# Reshaping a minibinder against a Gemmiger formicilis protein

The target is a helix-turn-helix domain-containing protein from Gemmiger formicilis, or possibly one domain of it: MNFGEKLKDLRTQKGWSQEELAKQMGVTRRTIGGYEAGTTYPRTRDMYAKLAELLETDVNYLMTENEEFMTEVGSFYGRRGQVQASEILSQTRELFAGGSLSEEDQKAFAIEMQRIFMDSKKVAREKFTPKKYRKNAEDNGT

The starting design is a 63-residue minibinder: SKEEHNRRIARRLVRLLRWVAKREPKRFARKVARFLVRFFPKVMKPSEEQVRELEEELEEIIQ

Backbone model:
């Protein structure tokens, strides 16, 4: 189960509507709906911890590799980066729905995609002045 | 350079598809290849030539 599926499962087991969970979390119902649909993710580990407390589960059940990645993305690249990353995670999950890769191989693919995503953002943001970059940046400005 | 960075990312995508193709039938690998071709411009600003080069390299893997 992904994060959104876990959240929905735990919420419904507790007998709560999305509105009730949102009230307890201090967020909007739309935000809870986004979490459960996989279109948005909590920004911080503290938000995952609060969800785990409210839903009487372990935070590590809610936070796996994907959620750690989303938290890291949010820390370095903000909400906008997180939105882009969530789209990639969703599309990656749909990609494997009809395939025959083992769960472990699906994880390996996803981790590599996450690393590629971070690398693409890091260089674009942080390293604009290498000798080669300076020369080619002027050529590629158009 | 930006072009070199784009090519480095493209090479990682090619290696990733090659990894998939060893484990999956060509039909599924082709689905993955389409995903990677769409992924590339979402995270980079490649030229049309760089996208075409990636497409050709991926197609070579899945034939």
């Amino acid at each position: 189960m992904n994060f959104g599926e876990k959240l929905k499962d735990l919420r419904t087991q507790k007998g709560w509507s999305q509105e009730e969970l949102a009230k307890q979390m201090g967020v909007t119902r739309r935000t809870i709906g986004g979490y459960e649909a996989g279109t948005t993710y909590p920004r911080t580990r503290d938000m995952y911890a609060k969800l785990a407390e409210l839903l009487e589960t372990d935070v590590n059940y809610l936070m796996t590799e994907n959620e750690e990645f989303m938290t890291e993305v949010g820390s370095f690249y903000g909400r906008r980066g997180q939105v882009q990353a969530s789209e990639i995670l969703s599309q990656t999950r749909e990609l494997f729905a009809g395939g025959s890769l083992s769960e472990e191989d699906q994880k390996a693919f996803a981790i590599e995609m996450q690393r590629i995503f971070m690398d693409s953002k890091k260089v674009a943001r942080e390293k604009f002045t290498p000798k080669k970059y300076r020369k080619n940046a002027e050529d590629n400005g158009t | 350079s930006k072009e070199e960075h784009n090519r480095r990312i493209a090479r990682r995508l090619v290696r990733l598809l090659r990894w998939v193709a060893k484990r999956e039938p060509k039909r599924f690998a082709r689905k993955v290849a389409r995903f990677l071709v769409r992924f590339f411009p979402k995270v980079m600003k490649p030229s049309e030539e760089q996208v075409r080069e990636l497409e050709e390299e991926l197609e070579e893997i899945i034939q």

The site is mostly helical. The target's Leu95, Phe96, Phe109, Met113 and Ile116 form a hydrophobic surface, accompanied by acidic Asp105, Glu112 and Asp119 and a loop carrying Ser100 and Leu101. The binder meets it with two helices and the loop between them.

Each step makes one or two swaps in the working design, the best binder so far. All structures and changes in binding here are computed, not measured.

Step 1. Q: How do His5Glu and Ile9Met together alter recognition of the target? A: Predicted recognition worsens sharply. In the binder's first helix, His5 rests against the target's Ser120 and Val123, and Ile9 against its Ile116 and Asp119. The variant cannot be placed reliably, so its contacts are unknown. Adding an acid near target Asp119 may hurt, but this step cannot separate the swaps.

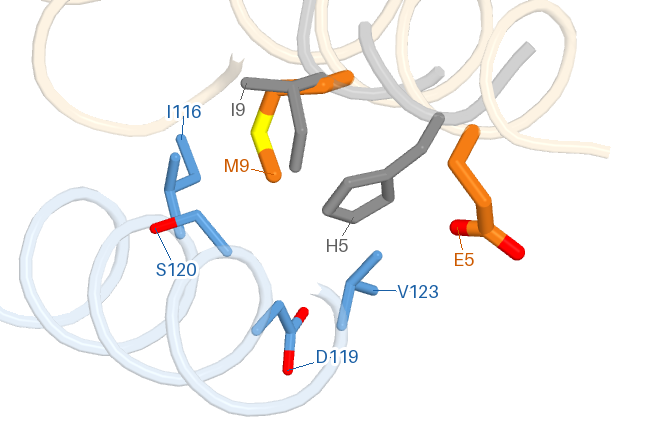
His5Glu and Ile9Met, with old side chains gray, new ones orange, and target Ile116, Asp119, Ser120 and Val123 blue. Dashes in these pictures mark polar contacts in a single prediction; the description keeps to bonds found in a majority of the models.

Step 2. Q: Is Leu13Gln an upgrade or a downgrade? A: A predicted downgrade. Either side chain reaches from the first helix to target Ile116, but glutamine's polar amide is probably a poorer partner for that hydrocarbon. Elsewhere, binder Lys31 and Lys42 lose their hydrogen bonds to the target.

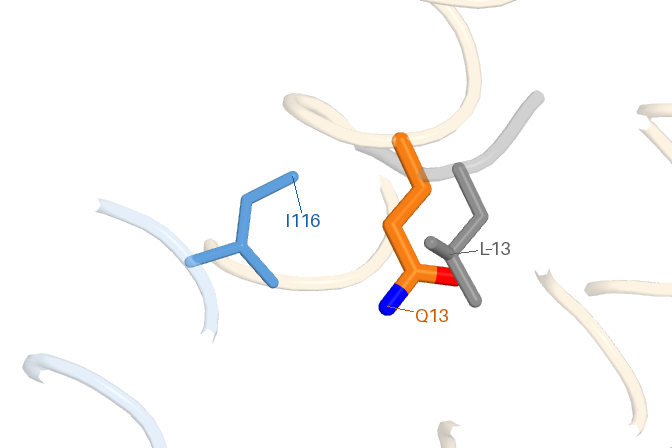
Leu13Gln beside target Ile116.

Step 3. Q: Is Lys42Arg worth synthesizing for tighter binding? A: Probably not; predicted binding is about the same. From the second helix, lysine hydrogen-bonds to target Gln91 and makes a backbone hydrogen bond with target Gln84. Arginine keeps the Gln91 link and exchanges the other for a salt bridge to target Glu87, apparently an even trade. Lysine stays.

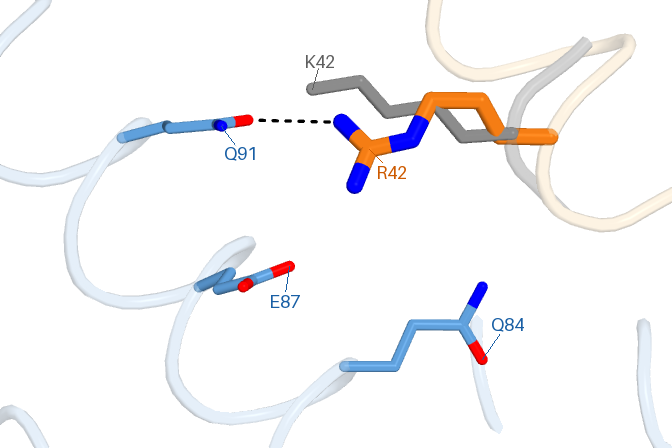
Lys42Arg with target Gln84, Glu87 and Gln91.

Step 4. Q: Relative to the working design, does Leu16Phe bind more tightly or more loosely? A: Far more loosely, by prediction. This first-helix leucine nestles among the target's Phe109, Glu112 and Met113. With phenylalanine, no convincing bound arrangement emerges. A larger, rigid ring may not fit here, however hydrophobic it is.

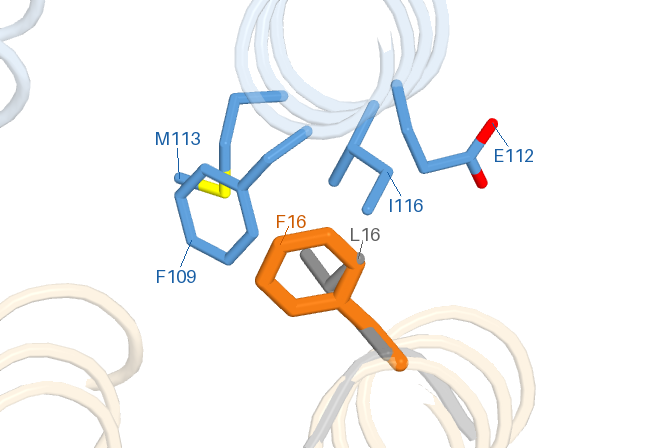
Leu16Phe laid onto the earlier design's pose, with target Phe109, Glu112, Met113 and Ile116.

Step 5. Q: What do Glu24Val and Arg27Glu do to recognition? A: Predicted recognition improves, and both swaps enter the working design. In the binder's loop, Glu24 hydrogen-bonds to target Ser100 and Leu101. Valine gives up those bonds but still touches both residues, perhaps sparing the cost of partly burying a charge. Position 27, in the second helix, has no lasting target contact before or after. Binder Trp19 also gains target Phe109, while binder Phe28 shifts from target Gly99 to Ser100. Neither swap can be credited alone.

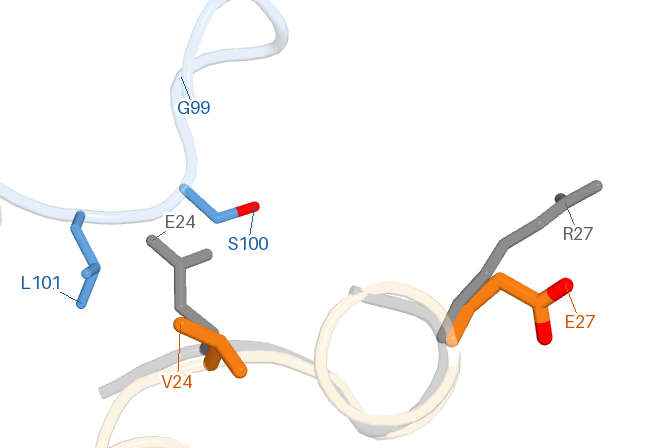
Glu24Val and Arg27Glu with target Gly99, Ser100 and Leu101.

Step 6. Q: Is His5Glu by itself an upgrade or a downgrade? A: A large predicted downgrade. In the working design, histidine hydrogen-bonds to the backbone of target Asp119 and Ser120. Glutamate finds no stable partner, and binder Trp19 loses target Phe109. A likely reason is that a carboxylate cannot donate hydrogen bonds as histidine can. This swap could account for the loss in step 1, though Ile9Met remains untested alone.

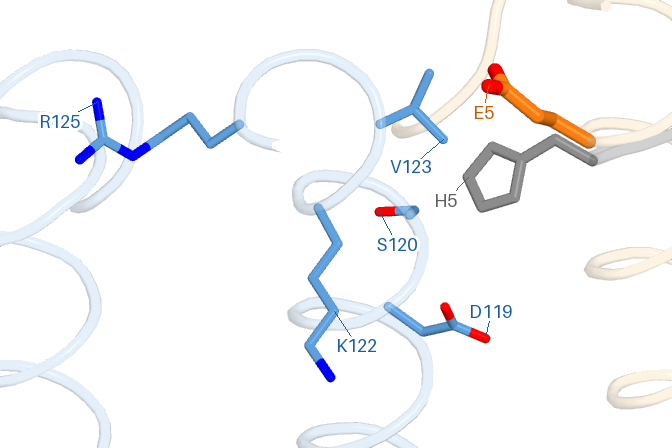
His5Glu with target Asp119, Ser120, Lys122, Val123 and Arg125.

Step 7. Q: Is Val24Leu worth making if the goal is a tighter binder? A: No, it is expected to bind far worse. Valine sits against target Ser100 and Leu101, whereas the leucine variant has no trustworthy placement. The longer glutamate also fits at this loop position, so the trouble may be leucine's bulky, branched tip more than its length.

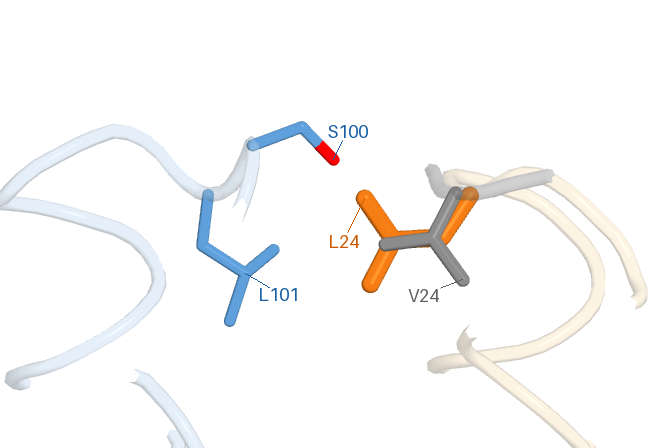
Val24Leu beside target Ser100 and Leu101.

Step 8. Q: Is Arg23Phe a tighter or a looser binder than the working design? A: Much looser, in the prediction. At the end of the first helix, arginine lies against target Leu101 and forms a salt bridge with target Asp105. Phenylalanine could supply nonpolar contact but no charge, which may be why the variant yields no dependable complex.

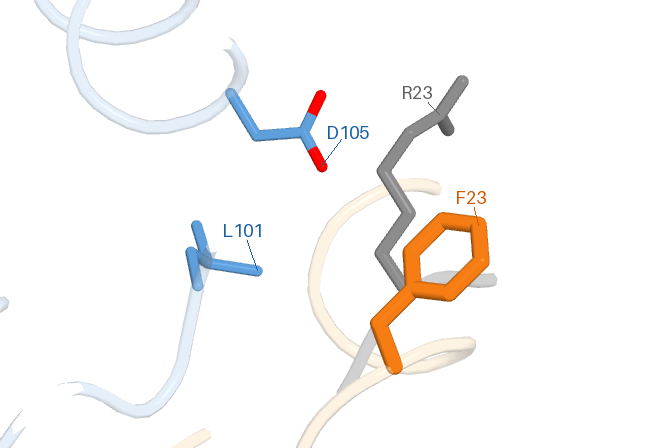
Arg23Phe with target Leu101 and Asp105.

Step 9. Q: How does recognition respond to Arg23Gln with Met44Lys? A: It is predicted to worsen greatly. Glutamine removes the charge that pairs with target Asp105, while lysine adds one where the second helix's Met44 meets target Ser120. The variant's position on the target is uncertain. Losing the salt bridge would fit step 8, but either swap could contribute.

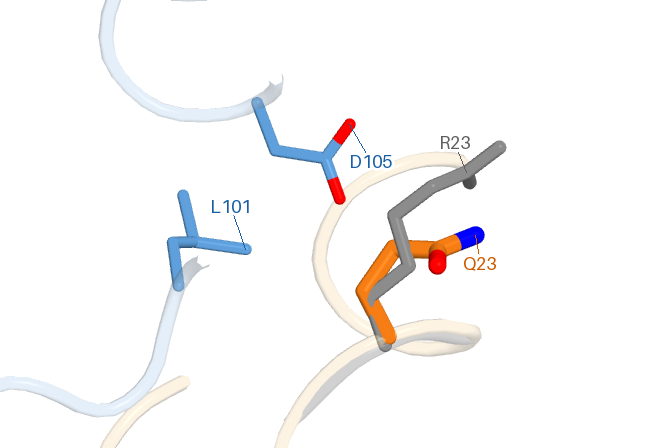
Arg23Gln laid onto the earlier design's pose, with target Leu101 and Asp105.

Step 10. Q: For binding, is Phe28Leu an upgrade or a downgrade? A: A predicted upgrade, and it is carried forward. Early in the second helix, phenylalanine touches target Phe96 and Ser100, while leucine keeps only Phe96. The smaller side chain may settle more comfortably, but the contacts alone do not explain the gain.

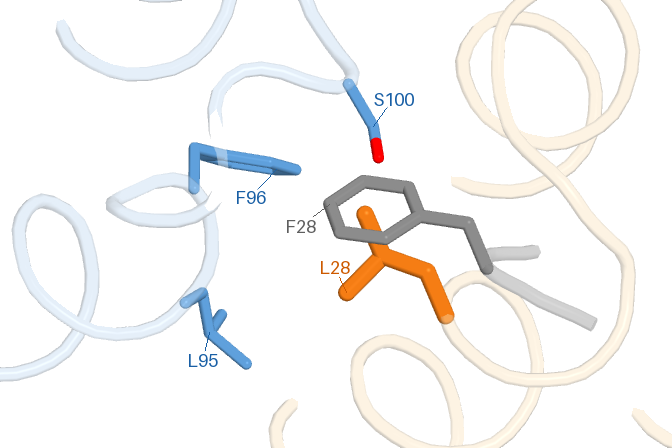
Phe28Leu with target Leu95, Phe96 and Ser100.

Step 11. Q: Would His5Glu with Arg12Glu be worth synthesizing? A: No, its predicted binding is worse. Arg12, in the first helix, forms salt bridges with target Glu112 and Asp119. Glutamate there still touches target Ile116 and pairs with target Arg115, but faces the like charge of Glu112. Binder Glu5 trades histidine's contacts for a salt bridge to target Lys122. Meanwhile, binder Arg15 comes close to the similarly charged Arg115, and binder Ile9 loses Ile116. The new pairings seem to compensate only partly.

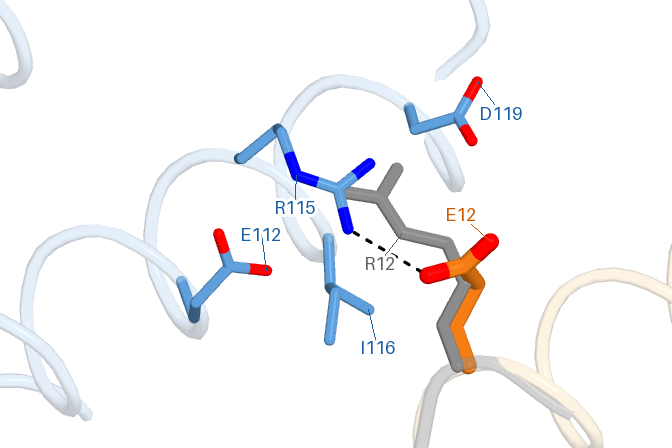
Arg12Glu with target Glu112, Arg115, Ile116 and Asp119.

Step 12. Q: Does Pro25Ser tighten or loosen binding? A: It loosens predicted binding a great deal. This loop proline only grazes target Ser100, and serine makes no persistent contact, so the interface offers little explanation. Proline restricts the backbone and may hold the turn between the helices in a useful shape.

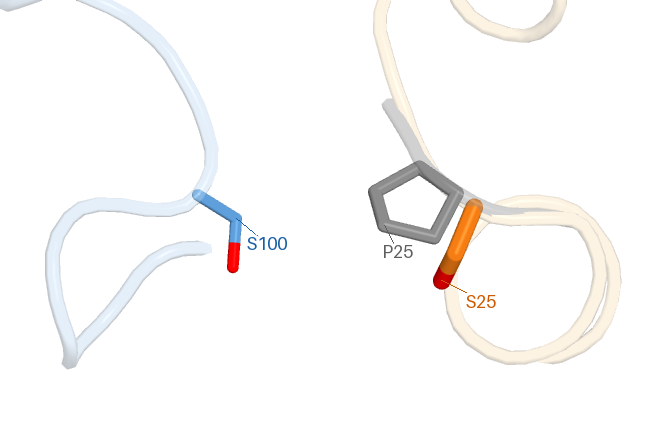
Pro25Ser near target Ser100.

Step 13. Q: How does Leu36Phe change recognition of the target? A: Modelled recognition improves, and the swap joins the working design. From the second helix, leucine reaches target Met113, while phenylalanine reaches Phe109 as well. An aromatic ring plausibly suits this pairing of sulfur and another ring. Around it, binder Leu28 gains target Leu95, binder Phe35 gains target Glu87, and binder Arg38 hydrogen-bonds to target Gln91, although binder Phe39 and Met44 give up contacts.

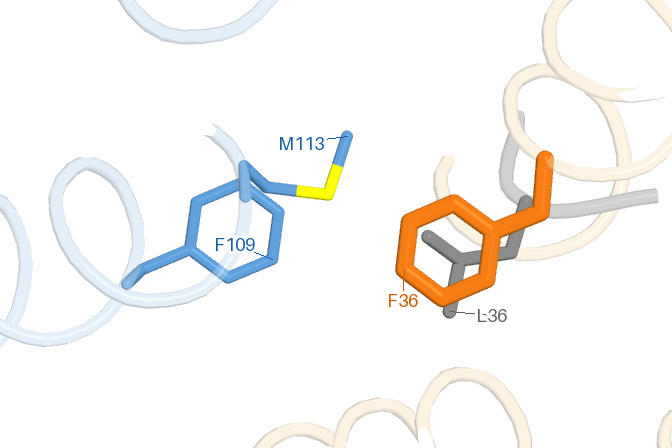
Leu36Phe with target Phe109 and Met113.

Step 14. Q: Does Arg12Tyr count as an upgrade or a downgrade? A: A steep downgrade in computed binding. Tyrosine preserves the contact with target Ile116 but forfeits the salt bridges to Glu112 and Asp119. Binder Arg8 picks up Asp119, evidently not enough, and the contacts just gained by binder Leu28, Phe35 and Arg38 disappear. Together with step 11, this suggests that positive charge matters at position 12.

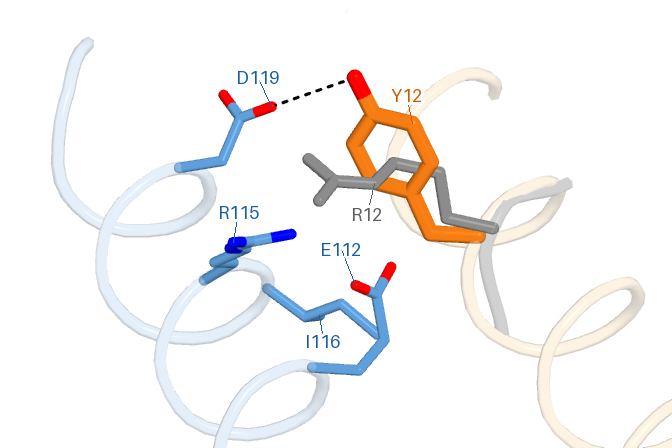
Arg12Tyr with target Glu112, Arg115, Ile116 and Asp119.

Step 15. Q: Is Phe36Met worth making for a firmer hold? A: Probably not; modelled binding is essentially unchanged, so phenylalanine stays. Methionine loses target Phe109 and only brushes Met113. Binder Arg38 loses its hydrogen bond too, but binder Phe40 gains target Phe117, so neighbouring packing may make up the difference.

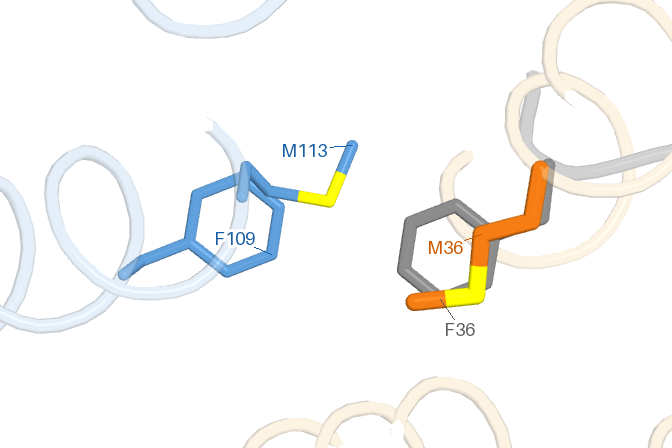
Phe36Met beside target Phe109 and Met113.

Step 16. Q: Compared with the working design, is Leu16Ala tighter or looser? A: Neither; predicted affinity is about equal, and leucine is retained. Of leucine's target partners, Phe109, Glu112 and Met113, alanine keeps only a faint touch on Met113. Binder Trp19 and Phe35 also lose contacts, so the interface does not explain the tolerance. Set beside step 4, extra bulk here appears more costly than empty space.

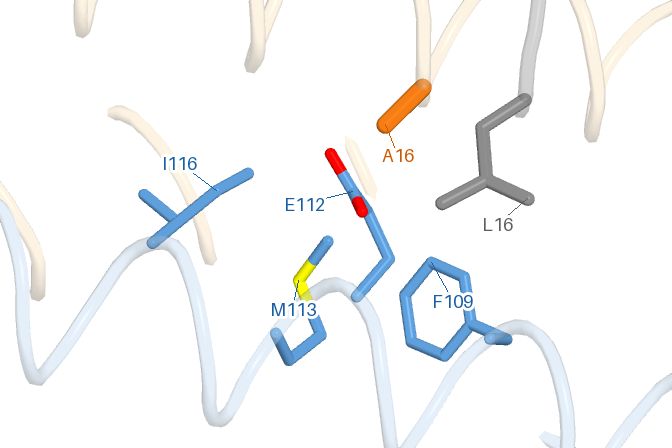
Leu16Ala with target Phe109, Glu112, Met113 and Ile116.

Step 17. Q: What does Phe36Val do to recognition? A: Predicted recognition worsens. Valine holds on to neither target Phe109 nor Met113, and contacts reshuffle along the second helix, with binder Phe39 gaining Met113 as binder Phe40 loses it. Leucine, methionine and phenylalanine all extend farther, so valine is probably too short. Its branching close to the backbone also suits helices less well.

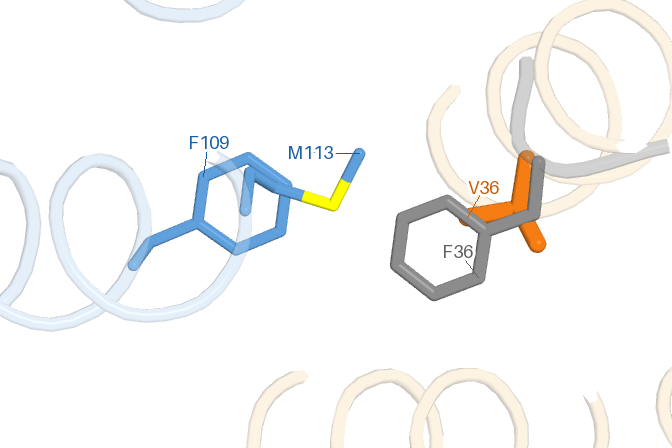
Phe36Val with target Phe109 and Met113.

Step 18. Q: Is Arg23His an upgrade or a downgrade? A: A major predicted downgrade. Histidine only skims target Ser100, Leu101 and Asp105, and arginine's salt bridge is gone. Binder Trp19 shifts from target Ala108 to Leu101, while binder Arg38 and Val43 lose contacts. Shorter and usually neutral, histidine probably shares the shortcoming of phenylalanine and glutamine: it brings no reliable positive charge to Asp105.

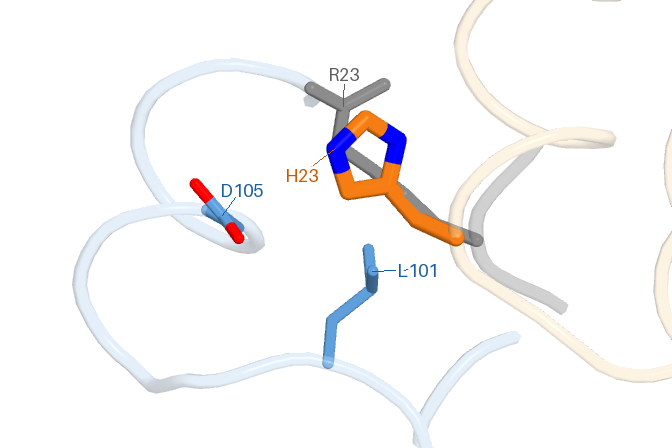
Arg23His with target Leu101 and Asp105.

The best design carries Glu24Val, Arg27Glu, Phe28Leu and Leu36Phe, and is predicted to bind far better than the start: SKEEHNRRIARRLVRLLRWVAKRVPKELARKVARFFVRFFPKVMKPSEEQVRELEEELEEIIQ

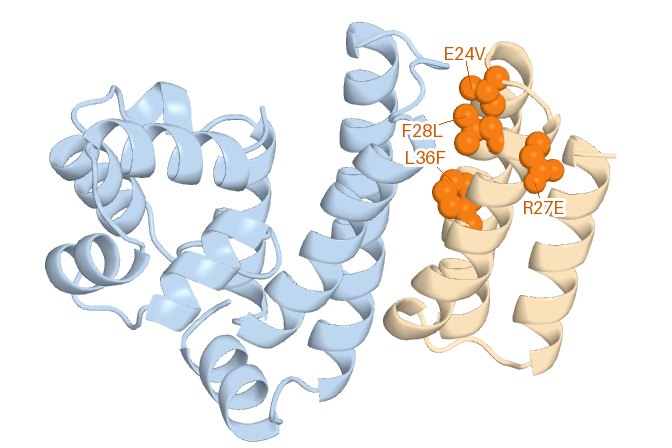
The final complex, with the target pale blue, the binder pale orange and the side chains that differ from the start as orange spheres.

So what does this target want? The predictions favor a hydrophobic face with long, positively charged side chains opposite the target's acids. On the binder's first helix, that means Arg12 facing target Glu112 and Asp119, and Arg23 facing target Asp105. They also favor histidine at position 5, where it can hydrogen-bond to the target's backbone, and a nonpolar residue at 13 against target Ile116.

Within the binder's hydrophobic face, the preferred size depends on the position. Leucine is favored over phenylalanine at 28, yet phenylalanine beats leucine at 36, where methionine does about as well as the ring. Position 16 accepts leucine or alanine. Binder Trp19, Val32, Phe35, Phe39, Phe40 and Val43 extend the modelled interface, though no swap tests them. Around the loop, the predictions favor Pro25 and the combination of Val24 with Glu27.

The changes to avoid, going by the predictions, are removing the positive charge at 12 or 23, placing an acid at 5 or a polar amide at 13, putting phenylalanine at 16 or leucine at 24, shortening 36 to valine, and trading the loop's proline for serine.